Designing a small helical binder for MobC

The starting design is a 66-residue minibinder that lays two helices against a largely helical face of MobC, a plasmid mobilization relaxosome protein from Muribaculaceae.

Target sequence: MTNEKSPKRKGGRPPKSATEKRRYRFTLKVCTAEKFDLLTKAGQAGLTPTEYIRQSVAHSVVKERMTPELAEFRRDVCGMKNNLNQTAHVANRDGYAFAAQMNRELCSRLDNALKHFGL

Starting design: DDDDDDDEIKKLIEKPKAVDQAYQEVLSEPPDDPDYRRLLKAVIRFQIDVYQALVDAIEQVIEKNQ

Predicted structure:
Amino acid sequence: MTNEKSPKRKGGRPPKSATEKRRYRFTLKVCTAEKFDLLTKAGQAGLTPTEYIRQSVAHSVVKERMTPELAEFRRDVCGMKNNLNQTAHVANRDGYAFAAQMNRELCSRLDNALKHFGL
Amino acid sequence: DDDDDDDEIKKLIEKPKAVDQAYQEVLSEPPDDPDYRRLLKAVIRFQIDVYQALVDAIEQVIEKNQ
Repeated sequence: MTNEKSPKRKGGRPPKSATEKRRYRFTLKVCTAEKFDLLTKAGQAGLTPTEYIRQSVAHSVVKERMTPELAEFRRDVCGMKNNLNQTAHVANRDGYAFAAQMNRELCSRLDNALKHFGL
Repeated sequence: DDDDDDDEIKKLIEKPKAVDQAYQEVLSEPPDDPDYRRLLKAVIRFQIDVYQALVDAIEQVIEKNQ
């Protein structure tokens, strides 16, 4: 008898169920550059910053942090690669071409190993 | 168990690090030294041997984890 007059609008949002209510608050602090990046991305998407964050959490994957030990290992191996490449240059200049080739091949094998570990 | 992993990594890179340090010391010698080229060749050969062992060990770990 009164239902057609009761609907307020077609764009209106129904009340959220208990499981759909947004009950929890988290606080984060951002630097100026992060603030501008967020505002820019949210504006381009036509979203509020809060809604942009919410959708990003729902649809994104955060990479697991690299351990300090693995980060140190990567740094050491990268240093070794640079040293091998330097040695290859010196060996090539002094006519020790076999050694220069061997060092370049070792450098390439180290590169492949780092890529395999996602390093 | 973290200590064990750290010791393994440390031992794996220890010899290559020492060889690299010796190589840099050889490079600091005057290039006109008559023994310089012979010493440089010896250190380069040693570096190759040490680094081959390192790379082989790393590749074996990769193969076992595939």

The binder's first helix runs along target residues F73, D76, M80, N83, Q86, T87 and V90. Its second reaches from the target's loop residue Y96, across L84 and L106, to H116 and F117. Salt bridges join binder K17 to target D76, and binder D56 and E59 to target R109. All structures here are modeled, and every binding outcome is a prediction drawn from them rather than a measurement.

Is this binder improved by R to I at position 37 and V to D at position 55? It appears not; predicted binding worsens sharply. The binder's R37 only grazes target D94, whereas its V55 rests against target L106, R109 and L110. The variant cannot be placed reliably, so its new contacts are unknown. Burying a charge beside leucines is a plausible cost, though both substitutions may contribute.

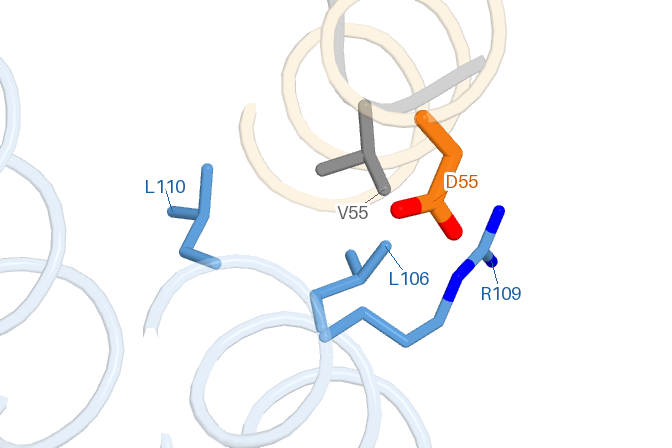
V to D at position 55, laid onto the earlier pose near target L106, R109 and L110, with the old side chain gray, the new one orange and target residues blue. Here and below, any dashes link polar atoms that lie close in one sampled model; the text follows the consensus of the predictions, so the two can differ.

How do D to A at position 20 and D to E at position 56 alter the way the binder recognizes the target? Predicted recognition worsens, and the pose becomes uncertain. Binder D20 hydrogen-bonds to target N83, which an alanine side chain cannot do. Glutamate at 56 keeps the charge that pairs with target R109, but its extra length may spoil the geometry.

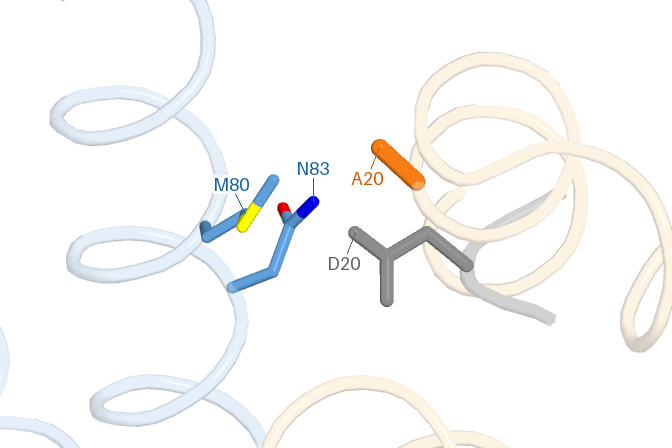
D to A at position 20, with target M80 and N83.

Is a variant with Y to N at position 23 and I to D at position 62 predicted to improve on the best design so far? No, it is a large step backward, with no dependable pose. Binder Y23 lies against target T87, and binder I62 against target A113, H116 and F117. Both replacements are small and polar, so they probably cover these surfaces poorly.

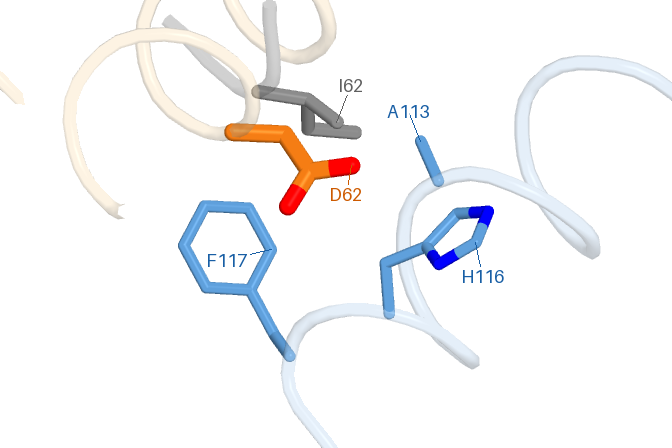
I to D at position 62, with target A113, H116 and F117.

Is complex formation favored or disfavored by Q to R at position 52 and E to M at position 59? It is predicted to be disfavored. Binder Q52 leans on target L106, and binder E59 pairs with target R109. The new arrangement is unresolved, but removing a negative charge and adding a positive one near R109 could weaken its attraction.

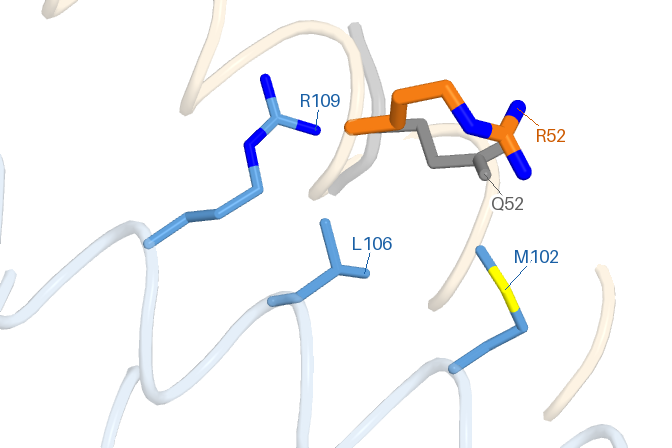
Q to R at position 52, with target M102, L106 and R109.

Do D to E at position 20 and V to G at position 55 affect how the binder binds? They seem to: modeled binding weakens greatly, and no reliable pose emerges. Glycine gives up the side chain that meets target L106, R109 and L110, and tends to loosen a helix. The longer acid at 20 may also fit target N83 less well.

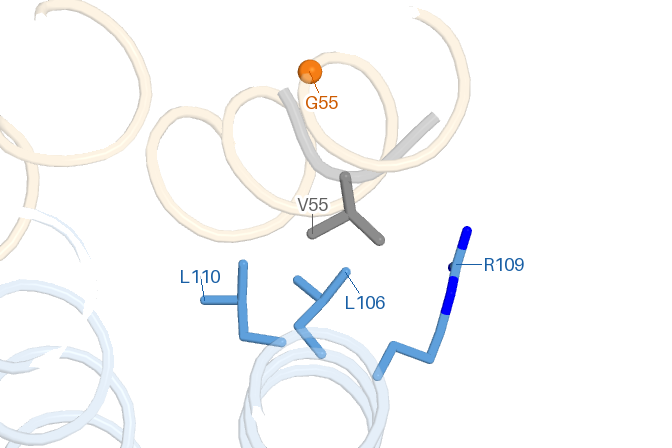
V to G at position 55, laid onto the earlier pose near target L106, R109 and L110.

Is the binder improved by D to Q at position 20 and V to D at position 55? It appears not; predicted binding is much worse, and the placement is uncertain. Glutamine could in principle still hydrogen-bond to target N83. Aspartate at 55 has now accompanied two large losses, which suggests, without isolating it, that target L106 and L110 tolerate a neighboring charge poorly.

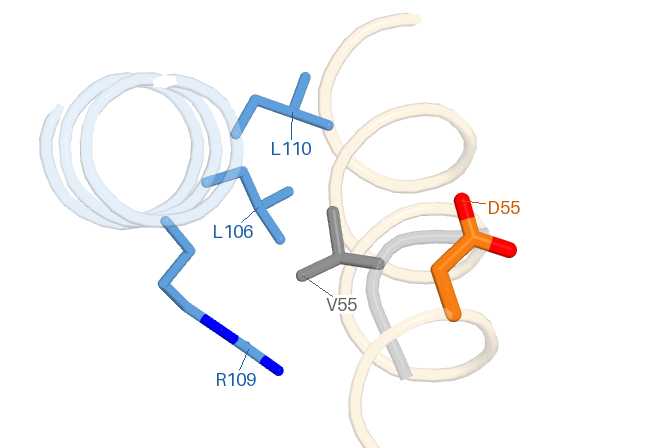
V to D at position 55, overlaid on the earlier pose beside target L106, R109 and L110.

How do P to M at position 16 and I to V at position 62 alter recognition? Predicted recognition is essentially unchanged. Methionine meets target M80 as proline does, and valine keeps isoleucine's contacts with target A113, H116 and F117. Elsewhere, binder Y51 gains a hydrogen bond to target N83, while binder I13, L27 and Q47 slip from target M80, V90 and L84 respectively. These shifts may offset one another, and the starting design stays in place.

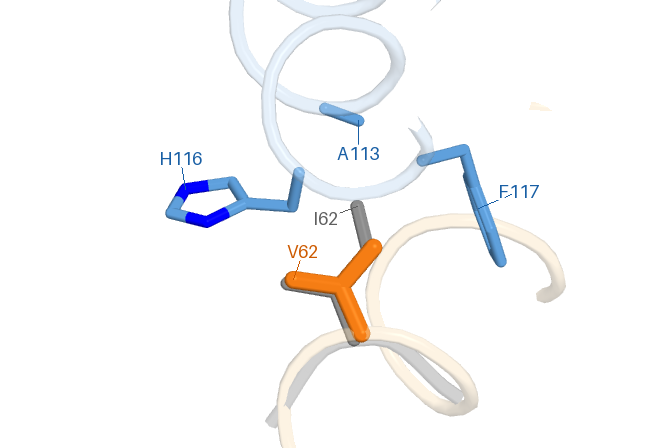
I to V at position 62, with target A113, H116 and F117.

Is a variant with I to A at position 44 and Y to F at position 51 predicted to be an improvement? No, it falls far behind and has no trustworthy pose. Binder I44 sits among target T87, A91 and Y96, where alanine would probably leave a gap. Phenylalanine keeps the ring that binder Y51 sets against target M80 and L84, but loses the hydroxyl. Either loss could matter.

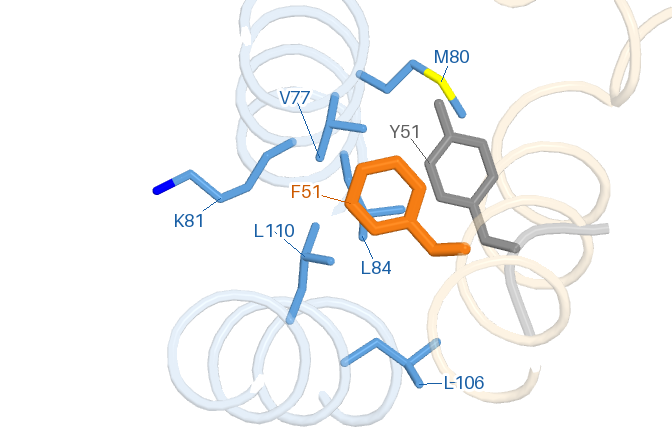
Y to F at position 51, with target M80, L84, L106 and L110 among the surrounding residues.

Is complex formation favored or disfavored by K to P at position 41 and Y to I at position 51? The prediction is that it is disfavored, with the pose left unclear. Binder K41 lies along target Y96, and proline there could distort the second helix. Isoleucine at 51 lacks tyrosine's reach and hydroxyl, and may fit target M80 and L84 less well.

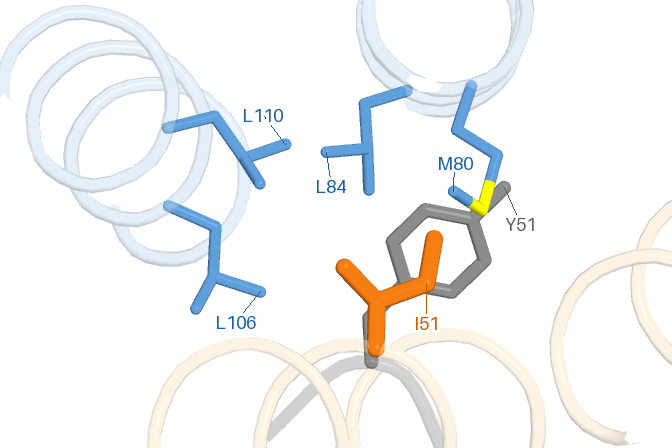
Y to I at position 51, with target M80, L84, L106 and L110.

Do D to S at position 20 and L to W at position 54 affect binding? They seem to: predicted binding weakens, and the variant is not placed with confidence. Serine may not reproduce aspartate's fit against target N83. Binder L54 already touches target M80, so the much bulkier tryptophan could crowd that spot.

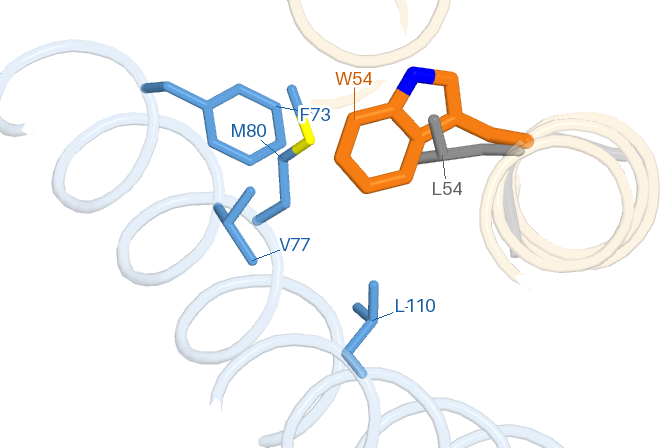
L to W at position 54, with target F73, V77, M80 and L110.

Is the binder improved by Q to D at position 24 and E to D at position 59? It appears not; modeled binding worsens greatly, with no clear pose. Binder Q24 hydrogen-bonds to target Q86, and binder E59 forms a salt bridge with target R109. Both side chains become shorter and may no longer reach their partners.

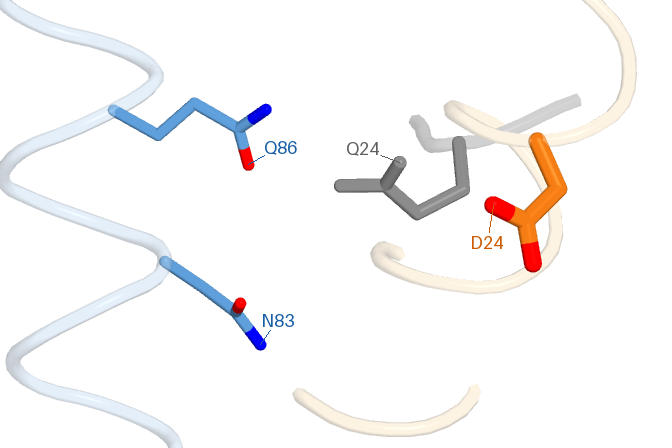
Q to D at position 24, laid onto the earlier pose near target N83 and Q86.

How do Y to F at position 23 and R to D at position 45 alter recognition? Predicted recognition improves. Binder F23 keeps tyrosine's contact with target T87 and adds target V90, a nonpolar neighbor suited to a plain aromatic ring. Binder D45 hydrogen-bonds to target Y96, as arginine did, and also rests against it. Either closer fit may explain the gain, and both substitutions carry forward in the best design so far.

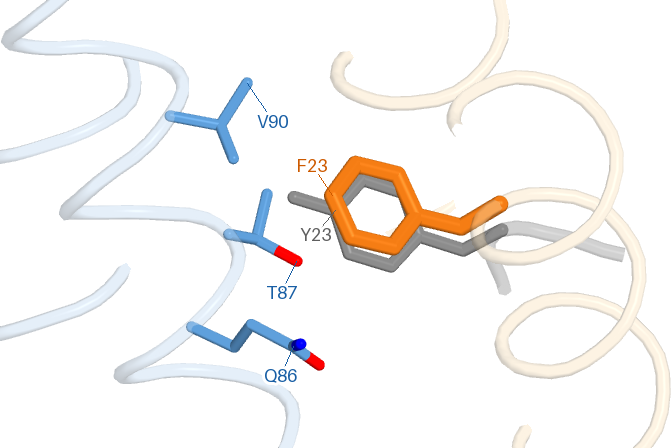
Y to F at position 23, with target Q86, T87 and V90.

Is a variant with I to Q at position 44 and Q to F at position 52 predicted to improve on that design? No, it is a large step backward, and its pose is unreliable. Glutamine puts a polar group where isoleucine meets target T87, A91 and Y96. Phenylalanine might suit target L106 chemically, but could be too bulky or unable to offset the change at 44.

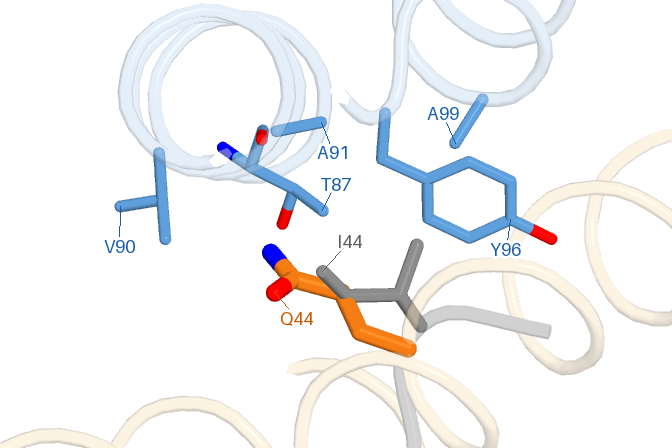
I to Q at position 44, laid onto the earlier pose near target T87, V90, A91, Y96 and A99.

Is complex formation favored or disfavored by Q to K at position 47 and V to A at position 55? It is predicted to be favored, and both substitutions join the best design so far. Binder K47 keeps glutamine's hydrogen bond to target T87, gives up contact with target L84 and bonds to target N83, while binder D20 loses its own bond to N83. Alanine at 55 retains R109 among valine's target partners, and binder Y51 now reaches target L106 and L110. Alanine may make room for that ring without glycine's flexibility or aspartate's charge, though its share of the gain is unknown.

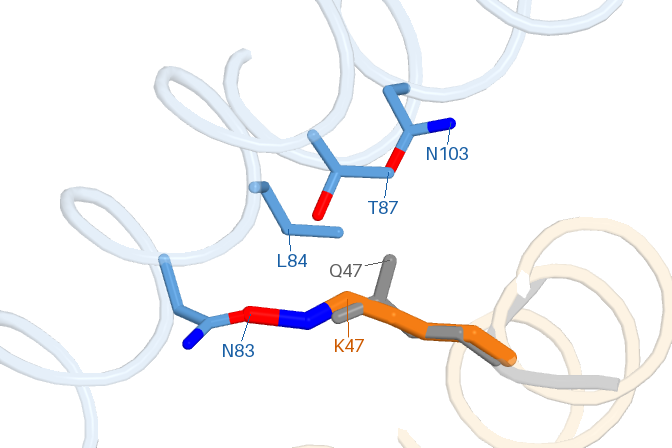
Q to K at position 47, with target N83, L84, T87 and N103.

Do K to E at position 11 and E to L at position 29 affect binding? They don't appear to; predicted binding is about the same. Position 11 in the binder's first helix and position 29 in a loop make no lasting target contact before or after, which probably explains the indifference. Neither substitution is kept.

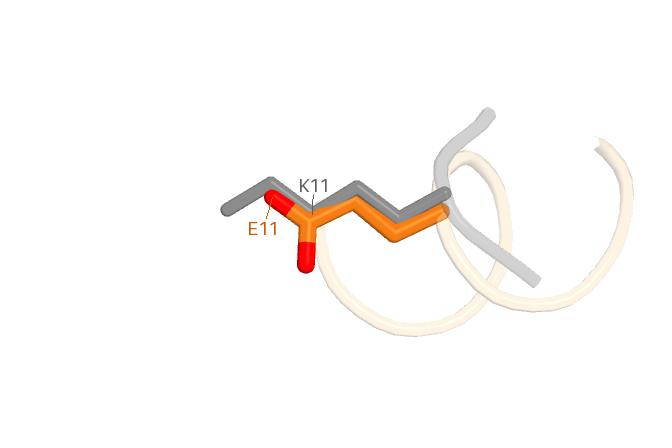
K to E at position 11, with no target residue close enough to draw.

Is the binder improved by R to L at position 37 and E to D at position 59? It appears not; predicted binding drops steeply, and the pose is uncertain. Leucine removes a charge that only brushes target D94. Aspartate at 59 again accompanies a large loss, suggesting that the bridge to target R109 needs glutamate's length, although position 37 may matter too.

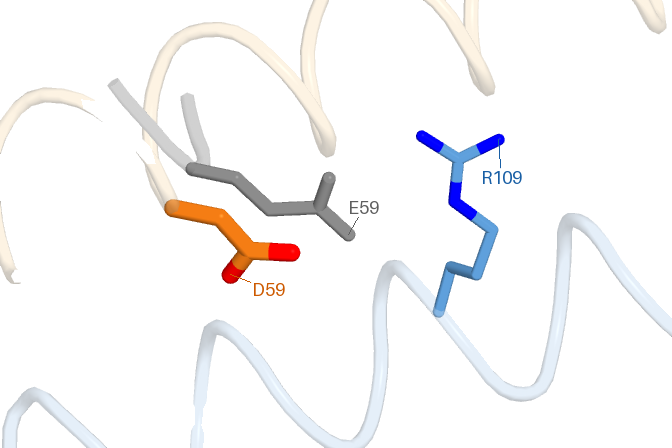
E to D at position 59, laid onto the earlier pose near target R109.

How do A to T at position 22 and V to I at position 26 alter recognition? Predicted recognition barely changes. Both sit in the binder's first helix, and neither old nor new side chains engage the target steadily. Binder R37 gains a salt bridge to target D94 without evident benefit, and the substitutions are set aside.

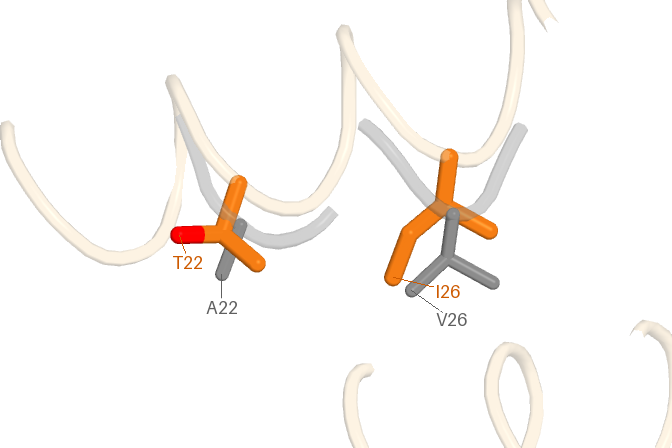
A to T at position 22 and V to I at position 26, with no target residue close enough to draw.

Is a variant with D to S at position 1, D to E at position 4 and P to V at position 16 predicted to be an improvement? Yes, a large one, and all three enter the best design so far. Binder positions 1 and 4 stay clear of the target, valine meets target M80 as proline did, and binder A55 eases away from target R109. These contacts do not explain the gain. Removing proline might steady the first helix, but methionine at 16, paired with valine at 62, brought no gain, so the cause remains open.

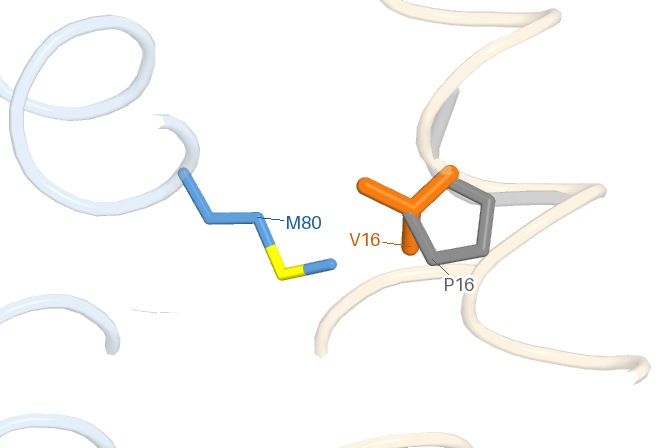
P to V at position 16, with target M80.

Is complex formation favored or disfavored by I to H at position 44, I to D at position 48 and A to E at position 55? It is predicted to be strongly disfavored, with no reliable pose. Binder I44 rests on target T87, binder I48 covers target A99 and M102, and binder A55 sits lightly beside target L106, R109 and L110. Polar and charged replacements probably suit this largely nonpolar stretch poorly.

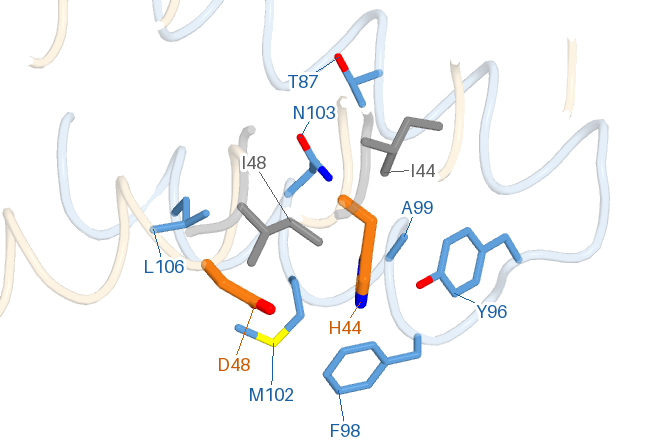
I to H at position 44 and I to D at position 48, laid onto the earlier pose near target T87, Y96, A99, M102 and L106.

The best design overall carries S1, E4, V16, F23, D45, K47 and A55. It has a confidently modeled interface and is predicted to bind far better than the starting design.

Final design: SDDEDDDEIKKLIEKVKAVDQAFQEVLSEPPDDPDYRRLLKAVIDFKIDVYQALADAIEQVIEKNQ

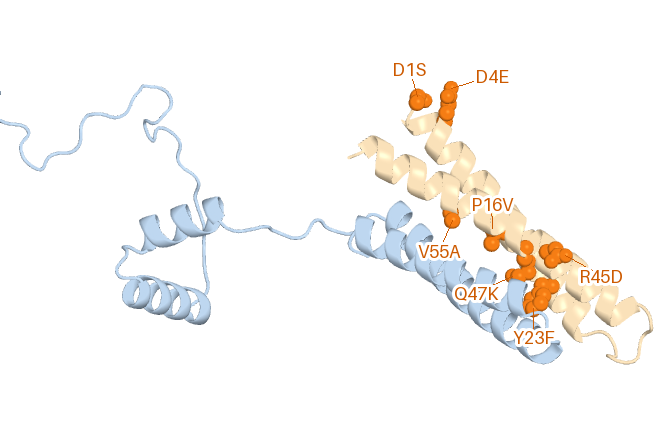
The whole final complex, with the target pale blue, the binder pale orange and side chains that differ from the start as orange spheres.

For this target, the predictions favor a largely nonpolar core. Binder I13, V16 and L54 gather around target M80, while binder Y51 spans target M80, L84, L106 and L110, with a small alanine nearby at 55. Binder F23 covers target T87 and V90, and binder I44 and I48 meet target T87, A99 and M102. At 62, either isoleucine or valine appears to suit target A113, H116 and F117.

Around that core, the predictions favor polar side chains with the reach to meet their partners: binder K17 for target D76, Q24 for target Q86, K47 for target T87, and D56 and E59 for target R109. Every design replacing binder D20, beside target N83, or Q52, beside target L106, is predicted to bind worse.

The predictions argue against acids at binder positions 48, 55 and 62, glycine at 55, proline at 41, tryptophan at 54, shortening E59, and replacing I44 or Y51. Since substitutions were always made together, these preferences are inferences from combinations rather than separately established effects.